The binder covers a surface of mycothiol acetyltransferase from Vibrionales formed by a short helix, the loop that follows it and a second loop much further along the chain. Aromatic and aliphatic side chains lie here among charged ones. The structures and outcomes below all come from computation, and none has been measured.

Target sequence: MEINRFKASDADEIVTWFTSLEDYVLWGGRTFGWPLEASSIIERSQEPHVELYTFSTSSTNSNTNDLLGFMEFQRMSDNELRFCRVSIHPNQRGKGLGQSMLESALEAAKQIPDVTTISLAVFKQNHGAKRCYDKAGFQVVDKEPSVKEFNGKTWPLYQMELKLC

Starting binder: GKSFVEQLKEMIQYFQLLQMAPEEDGDFKPTPKEMKKLQSVYQKAEKKATPEEKAEIMKSVEEMGPEIFQFFMKNQ

Predicted starting complex, target first:
């Protein structure tokens, strides 16, 4: 899967990817506000500690209809990069694309100077993503996962890290 | 498009869902900017709302908590 820098023309496509309010909130939290607007994503791309990326097939050019995925790299410190705000095109979910996205994202992150740690969060119930991160060498770093509560149910959330050195 | 009543219900649900967001910590109360937006949509919704819709809105506002409820009561 090819990874590219987000461009403003991608925003109109990405705003269509969220199939429910829950889907949107799990992806973006408070960052983009409600309702989601393309301008909010463009504004996010301009933050000095933020880099946004899109994912497509290697044979696909700059056609925005071919976007398969999105991810934010957030610079947490001189040495730590965080993968967050991960989304896959709704019609491409459940097809194993998460593995290919992660591999492309890791390759790109390894080219960034001074980065020695990559961090992310994953819900325990997201077994597919957790398995991909485990396979890539990410390790859980929180002894007690934080717990999100919603509609009387608990959702354990793991923090994971990968050391590049 | 969506009525102001529908927009308000979605905004309320959005704030309720923020507690699930992986990158969000702590208090999930609306910020002052978010409260201003809520107030604007509420005022427009109230002007157009049926008695049944007004009751539904007030129930949803009560579920958001006492601070947000008092804000809406103060601005009626």
């Amino acid at each position: 899967m090819e990874i590219n820098r987000f461009k403003a023309s991608d925003a109109d496509e990405i705003v269509t990817w969220f199939t429910s309010l829950e889907d949107y909130v799990l992806w973006g939290g408070r960052t983009f506000g409600w309702p989601l607007e393309a301008s909010s994503i463009i504004e996010r791309s301009q933050e000095p500690h933020v880099e946004l990326y899109t994912f497509s097939t290697s044979s696909t050019n700059s056609n925005t209809n071919d976007l398969l995925g999105f991810m934010e790299f957030q610079r947490m410190s001189d040495n730590e990069l965080r993968f967050c705000r991960v989304s896959i095109h709704p019609n491409q979910r459940g097809k194993g694309l998460g593995q290919s996205m992660l591999e492309s994202a890791l390759e790109a992150a390894k080219q960034i100077p001074d980065v020695t740690t990559i961090s992310l969060a994953v819900f325990k119930q997201n077994h597919g993503a957790k398995r991909c991160y485990d396979k890539a060498g990410f390790q859980v770093v929180d002894k007690e996962p934080s717990v999100k509560e919603f509609n009387g149910k608990t959702w354990p959330l793991y923090q994971m890290e990968l050391k590049l050195c | 498009g969506k009525s102001f009543v529908e927009q308000l219900k979605e905004m309320i649900q959005y704030f309720q869902l923020l507690q699930m967001a992986p990158e969000e910590d702590g208090d999930f109360k609306p910020t002052p900017k978010e409260m201003k937006k809520l107030q604007s949509v509420y005022q427009k919704a109230e002007k157009k709302a049926t008695p049944e819709e007004k009751a539904e809105i007030m129930k949803s506002v009560e579920e958001m908590g006492p601070e947000i409820f008092q804000f809406f009561m103060k601005n009626q």

The binder meets this surface with its first helix, the following loop and part of its second helix. Each mutant is made from the running best and compared with it, and mutations always refer to the binder.

## Mutant 1: K29M

Q: In the model, does K29M tighten or loosen the complex?

A: Neither; the modelled complex is about as tight as before. Binder K29, in the loop, hydrogen-bonds to target R30 through its backbone. Methionine keeps that bond, which probably explains why the side chain matters little. The starting design remains the running best.

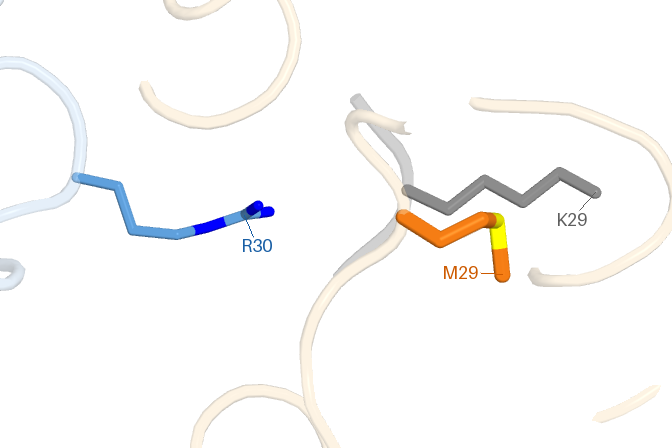
K29M beside target R30, with the old side chain in gray, the new one in orange and the target in blue. Each close-up shows one of several predicted models, with close polar atoms joined by dashes; the text goes by what most predictions agree on, which may be fewer bonds.

## Mutant 2: E34L

Q: Is the predicted effect of E34L on affinity positive, negative or null?

A: Negative. Binder E34, in the second helix, forms a salt bridge with target R30. Leucine cannot pair with that positive charge and only grazes target W34. Several other contacts rearrange, but the missing bridge is the likeliest cause. The glutamate stays.

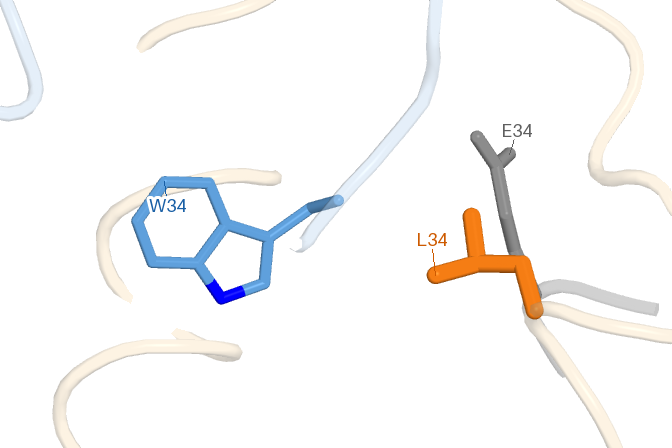
E34L and target W34, with the old binder laid onto the new pose.

## Mutant 3: Q19F

Q: If Q19F is made, does predicted binding suffer?

A: Yes, predicted binding suffers badly. Binder Q19, in the first helix, rests against target F150. Phenylalanine might seem a natural partner for that ring, yet it finds no lasting contact. The helix also loses contacts with target E22, Y24 and W34, suggesting that the bulky ring disturbs how it sits. The glutamine stays.

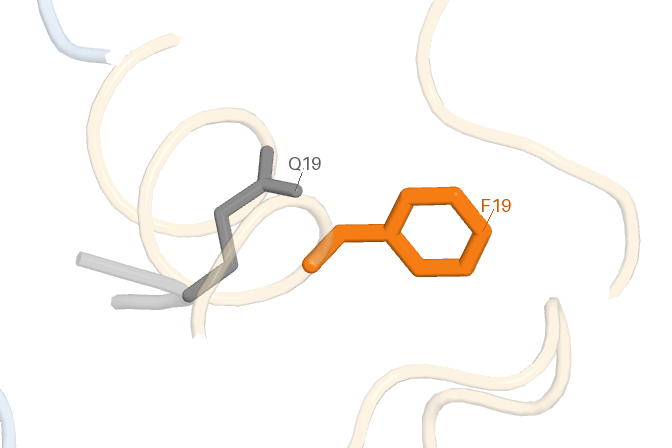
Q19F, with the old binder laid onto the new pose and no target residue near enough to draw.

## Mutant 4: A21L

Q: What is the model's verdict on A21L?

A: Favourable: predicted binding improves. Binder A21, at the start of the loop, offers only a backbone hydrogen bond to target K148. Leucine gives this up and reaches target V25, G29 and W155, apparently filling a hydrophobic space that alanine leaves open. Among other changes, binder L17 trades target F150 for W155, and binder Y14 loses its hydrogen bond to target G29. This mutant becomes the running best.

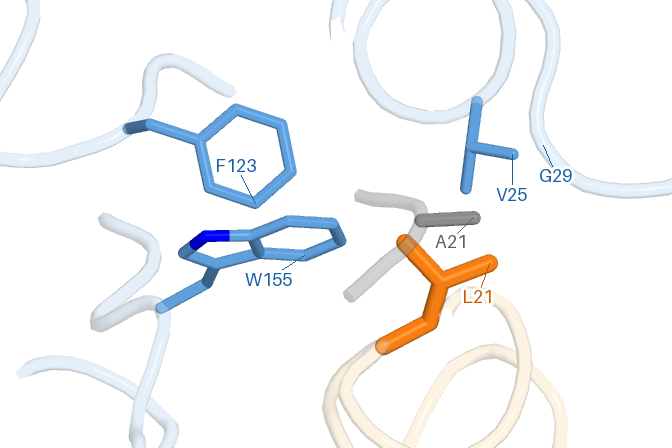
A21L among target V25, G29, F123 and W155.

## Mutant 5: Q13K

Q: Does Q13K tighten or loosen the modelled complex?

A: Neither; it is essentially unchanged. Binder Q13, in the first helix, leans against target L21, and lysine does the same. The contact probably uses the hydrocarbon stem that both side chains share. The mutation is not kept.

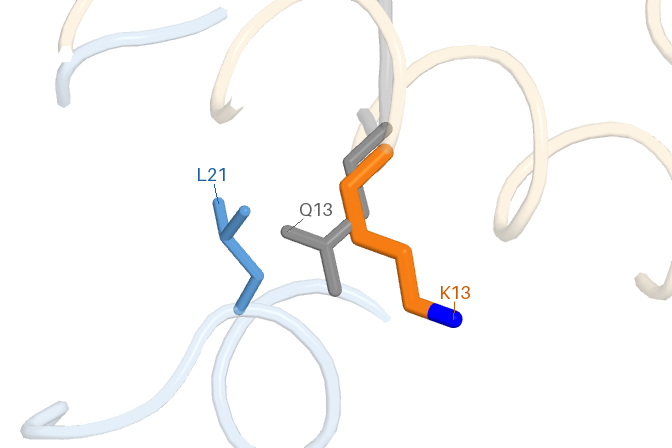
Q13K next to target L21.

## Mutant 6: P22F

Q: Is the computed effect of P22F on affinity positive, negative or null?

A: Negative. In the running best, binder P22 nestles against target S146 and L157. Phenylalanine leaves both and touches target G29 instead, while binder Q16 and Q19 lose target F150. Proline restricts the backbone, so it may be shaping the loop as well as making contacts. It stays.

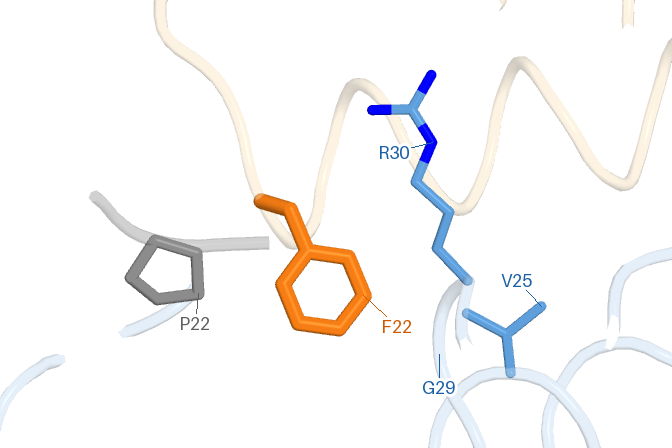
P22F with target V25, G29 and R30, the old binder laid onto the new pose.

## Mutant 7: K29M

Q: If K29M is made with A21L in place, does predicted binding suffer?

A: No, it holds roughly steady in the model. Once again, lysine and methionine make the same backbone hydrogen bond to target R30. The running best keeps its lysine.

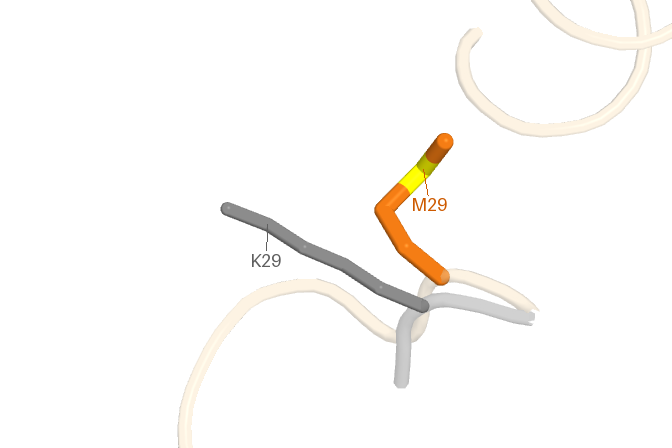
K29M, with no target residue close enough to be drawn.

## Mutant 8: L17V

Q: What is the computed verdict on L17V?

A: Very unfavourable, with much weaker predicted binding. Binder L17, in the first helix, touches target L21, E22, V25 and W155. Valine keeps only V25, and binder Y14, M20 and L21 each lose a contact too. Being hydrophobic is evidently not enough: valine is shorter and less suited to a helix. The mutation is dropped.

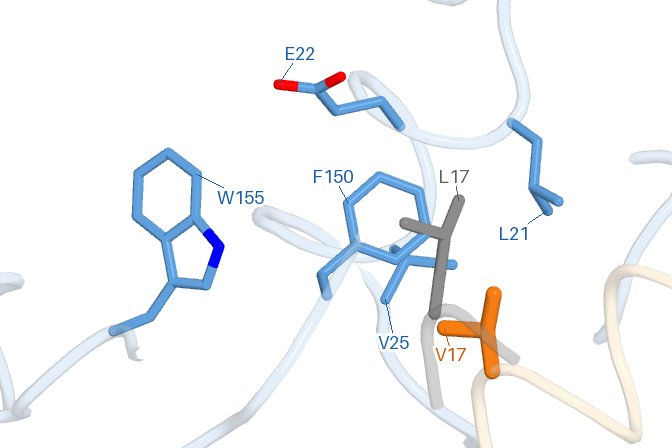
L17V amid target L21, E22, V25, F150 and W155.

## Mutant 9: L17E

Q: In the model, does L17E tighten or loosen the complex?

A: It loosens the modelled complex greatly. Glutamate abandons all of leucine's partners, touching target F150 and hydrogen-bonding to the backbone of target N151. The binder moves, and its Y14 loses target Y24 and V25. A negative charge is probably unwelcome in a largely hydrophobic site bordered by target E22. The leucine stays.

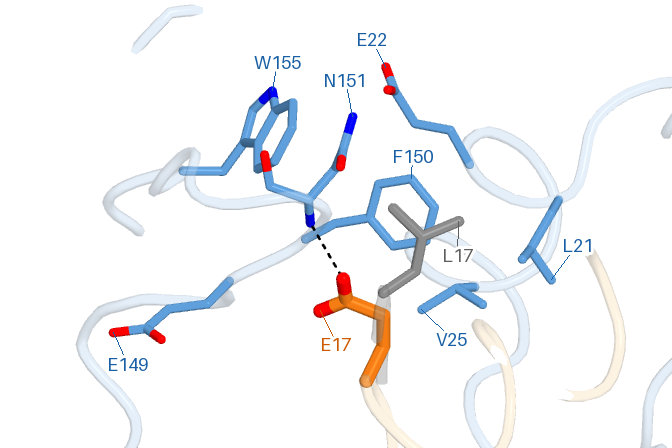
L17E with target L21, E22, V25, E149, F150, N151 and W155.

## Mutant 10: P22D

Q: Is the predicted effect of P22D on affinity positive, negative or null?

A: Negative. Aspartate loses the loop proline's contacts with target S146 and L157 and makes no stable ones of its own. The binder settles differently, its Q16 and Q19 again leaving target F150. Two very different replacements give similar losses, which points to proline's own shape and rigidity. The running best is unchanged.

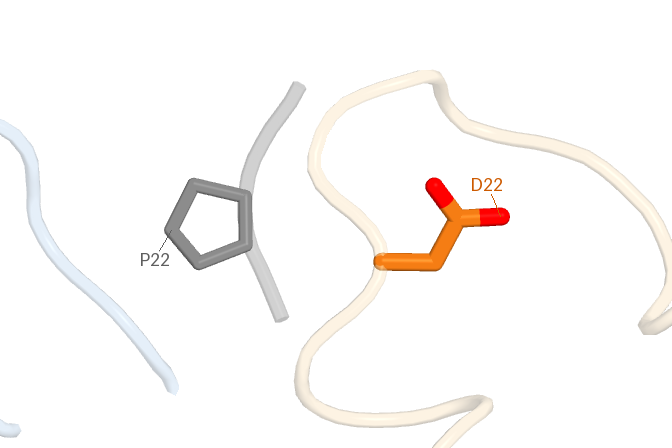
P22D, with the old binder laid onto the new pose and no target residue within drawing range.

## Mutant 11: L21F

Q: If L21F is made, does binding suffer in the model?

A: Yes, predicted binding suffers. Like binder L21, phenylalanine touches target V25 and G29, but it exchanges target W155 for F123. Binder L17 also loses W155. The space seems to suit something larger than alanine but less bulky than an aromatic ring, so leucine is retained.

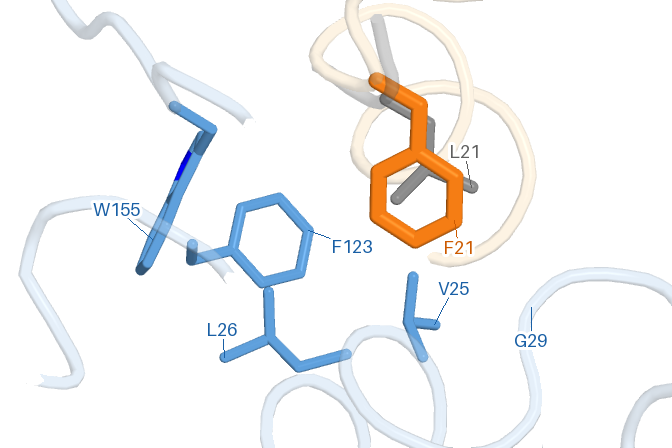
L21F among target V25, L26, G29, F123 and W155.

## Mutant 12: L18M

Q: What is the model's verdict on L18M?

A: Unfavourable, with weaker predicted binding. Binder L18, in the first helix, lies against target G29 and R30. Methionine keeps both and adds target V25, and binder E23 gains a salt bridge with target R82. Although binder Y14 loses target Y24, the contacts do not clearly explain the result. The mutation is dropped.

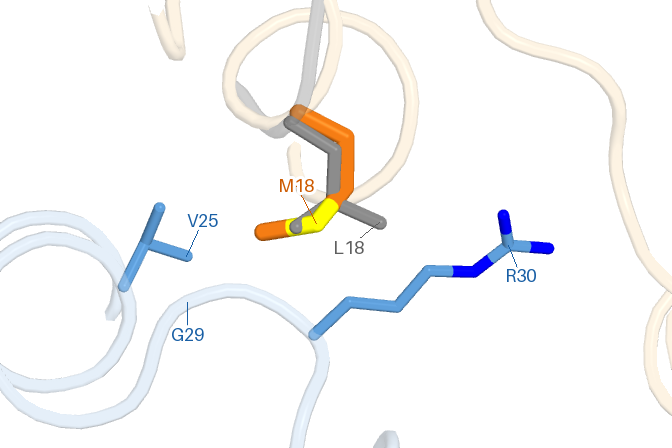
L18M beside target V25, G29 and R30.

## Mutant 13: M11F

Q: Does M11F tighten or loosen the modelled complex?

A: Neither to any clear extent. In the running best, binder M11 in the first helix only brushes target W34. Phenylalanine makes fuller contact, but extra hydrophobic surface seems to buy little here. The mutation is not kept.

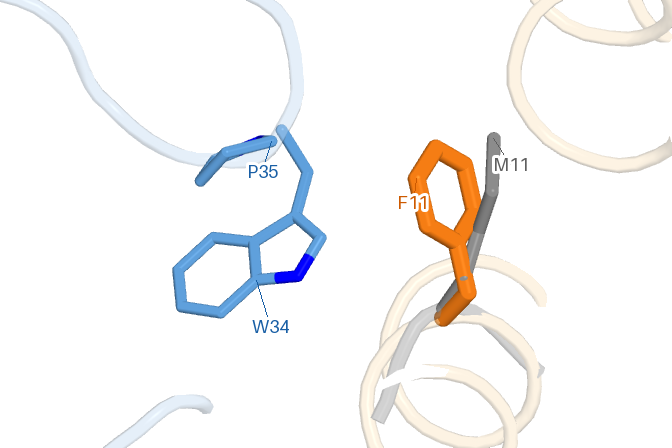
M11F near target W34 and P35.

## Mutant 14: L17Q

Q: Is the computed effect of L17Q on affinity positive, negative or null?

A: Strongly negative. With glutamine replacing the leucine that touches target L21, E22, V25 and W155, the model cannot place the binder reliably, so new contacts cannot be read. Glutamine is neutral, which suggests that charge was not glutamate's only problem. The site appears to need both leucine's reach and its nonpolar character, and leucine stays.

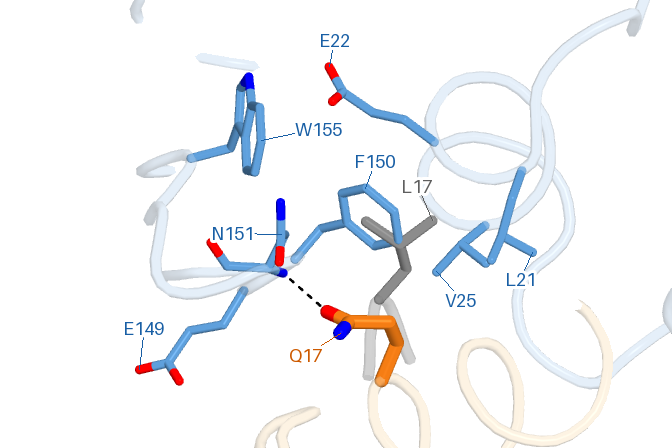
L17Q with target L21, E22, V25, E149, F150, N151 and W155.

## Mutant 15: Q7L

Q: If Q7L is made, does predicted binding suffer?

A: No, it stays about level in the model. Binder Q7, early in the first helix, has no consistent partner, whereas leucine reaches target P35. Elsewhere, binder Y14 and E63 gain hydrogen bonds and binder L21 loses target G29. These changes may be minor or may cancel out. The mutation is not kept.

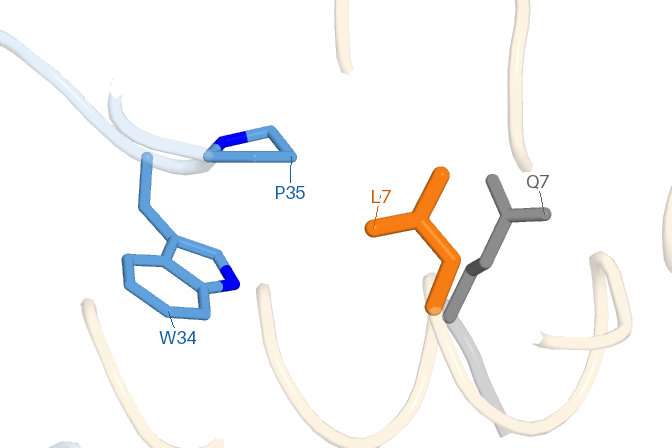
Q7L near target W34 and P35.

## Mutant 16: M11Q

Q: What is the computed verdict on M11Q?

A: Favourable: predicted binding improves. Where methionine only brushes target W34, glutamine hydrogen-bonds to that residue's backbone. Binder Y14 also regains its bond to the backbone of target G29, though it does so in some unsuccessful mutants too. Since phenylalanine brings no gain here, the new polar contact is the likelier explanation. This mutant becomes the running best.

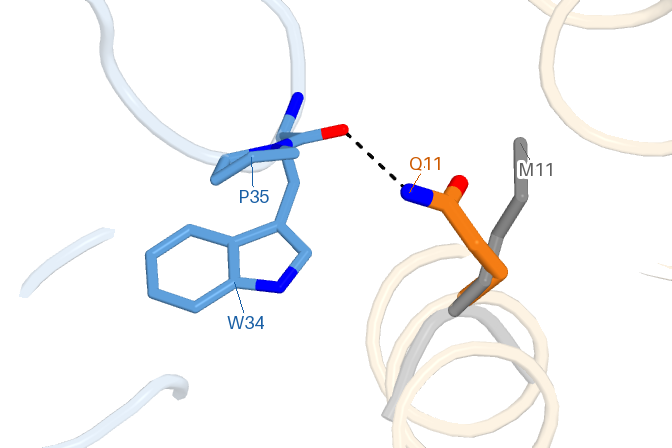
M11Q near target W34 and P35.

## Mutant 17: F28G

Q: In the model, does F28G tighten or loosen the complex?

A: It loosens the modelled complex. Binder F28, in the loop, lies against target R30, an arrangement that suits an aromatic ring and an arginine. Glycine offers a backbone hydrogen bond instead. Binder E23 and E24 gain contacts, but these apparently cannot offset the lost ring and a more flexible loop. The phenylalanine stays.

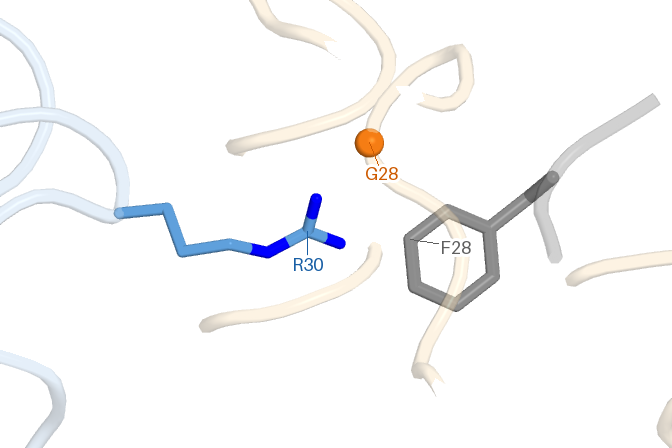
F28G and target R30, with the old binder laid onto the new pose.

## The overall best

Mutant 16, carrying A21L and M11Q, is the best design. It is predicted to bind far better than the starting design, and its interface is modelled with confidence.

Final binder: GKSFVEQLKEQIQYFQLLQMLPEEDGDFKPTPKEMKKLQSVYQKAEKKATPEEKAEIMKSVEEMGPEIFQFFMKNQ

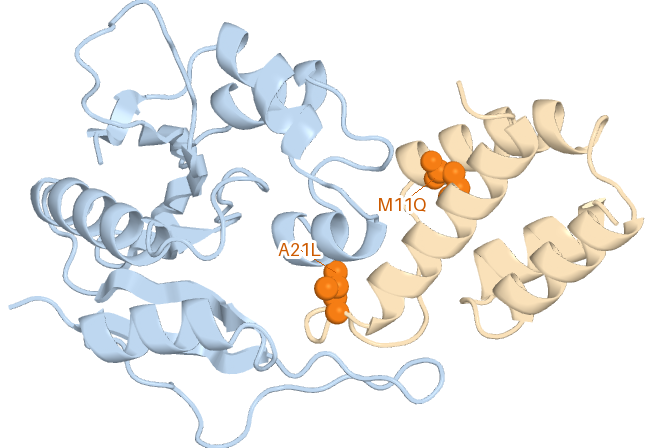
The whole final complex, with the target in pale blue, the binder in pale orange and the side chains that differ from the start as orange spheres.

## What this target wants

The predictions favour leucines at binder positions 17 and 21, against target V25 and W155. At 17, shorter, polar and charged replacements are all very costly; at 21, both alanine and phenylalanine do less well. Binder Y14 and M20 make broad contacts on either side, though neither is tested by mutation.

Around this core, the model prefers glutamine at binder position 11 for the backbone of target W34, glutamine at 19 against target F150, leucine over methionine at 18, and proline at 22 by target S146 and L157. Target R30 is best served by keeping binder F28's ring and binder E34's negative charge. Binder positions 7, 13 and 29 tolerate the replacements tried.

The predictions argue against phenylalanine at binder positions 19, 21 and 22, against aspartate at 22, and against stripping R30 of its side-chain partners. They favour side chains that fit the local shape and chemistry over those that merely add bulk or contacts.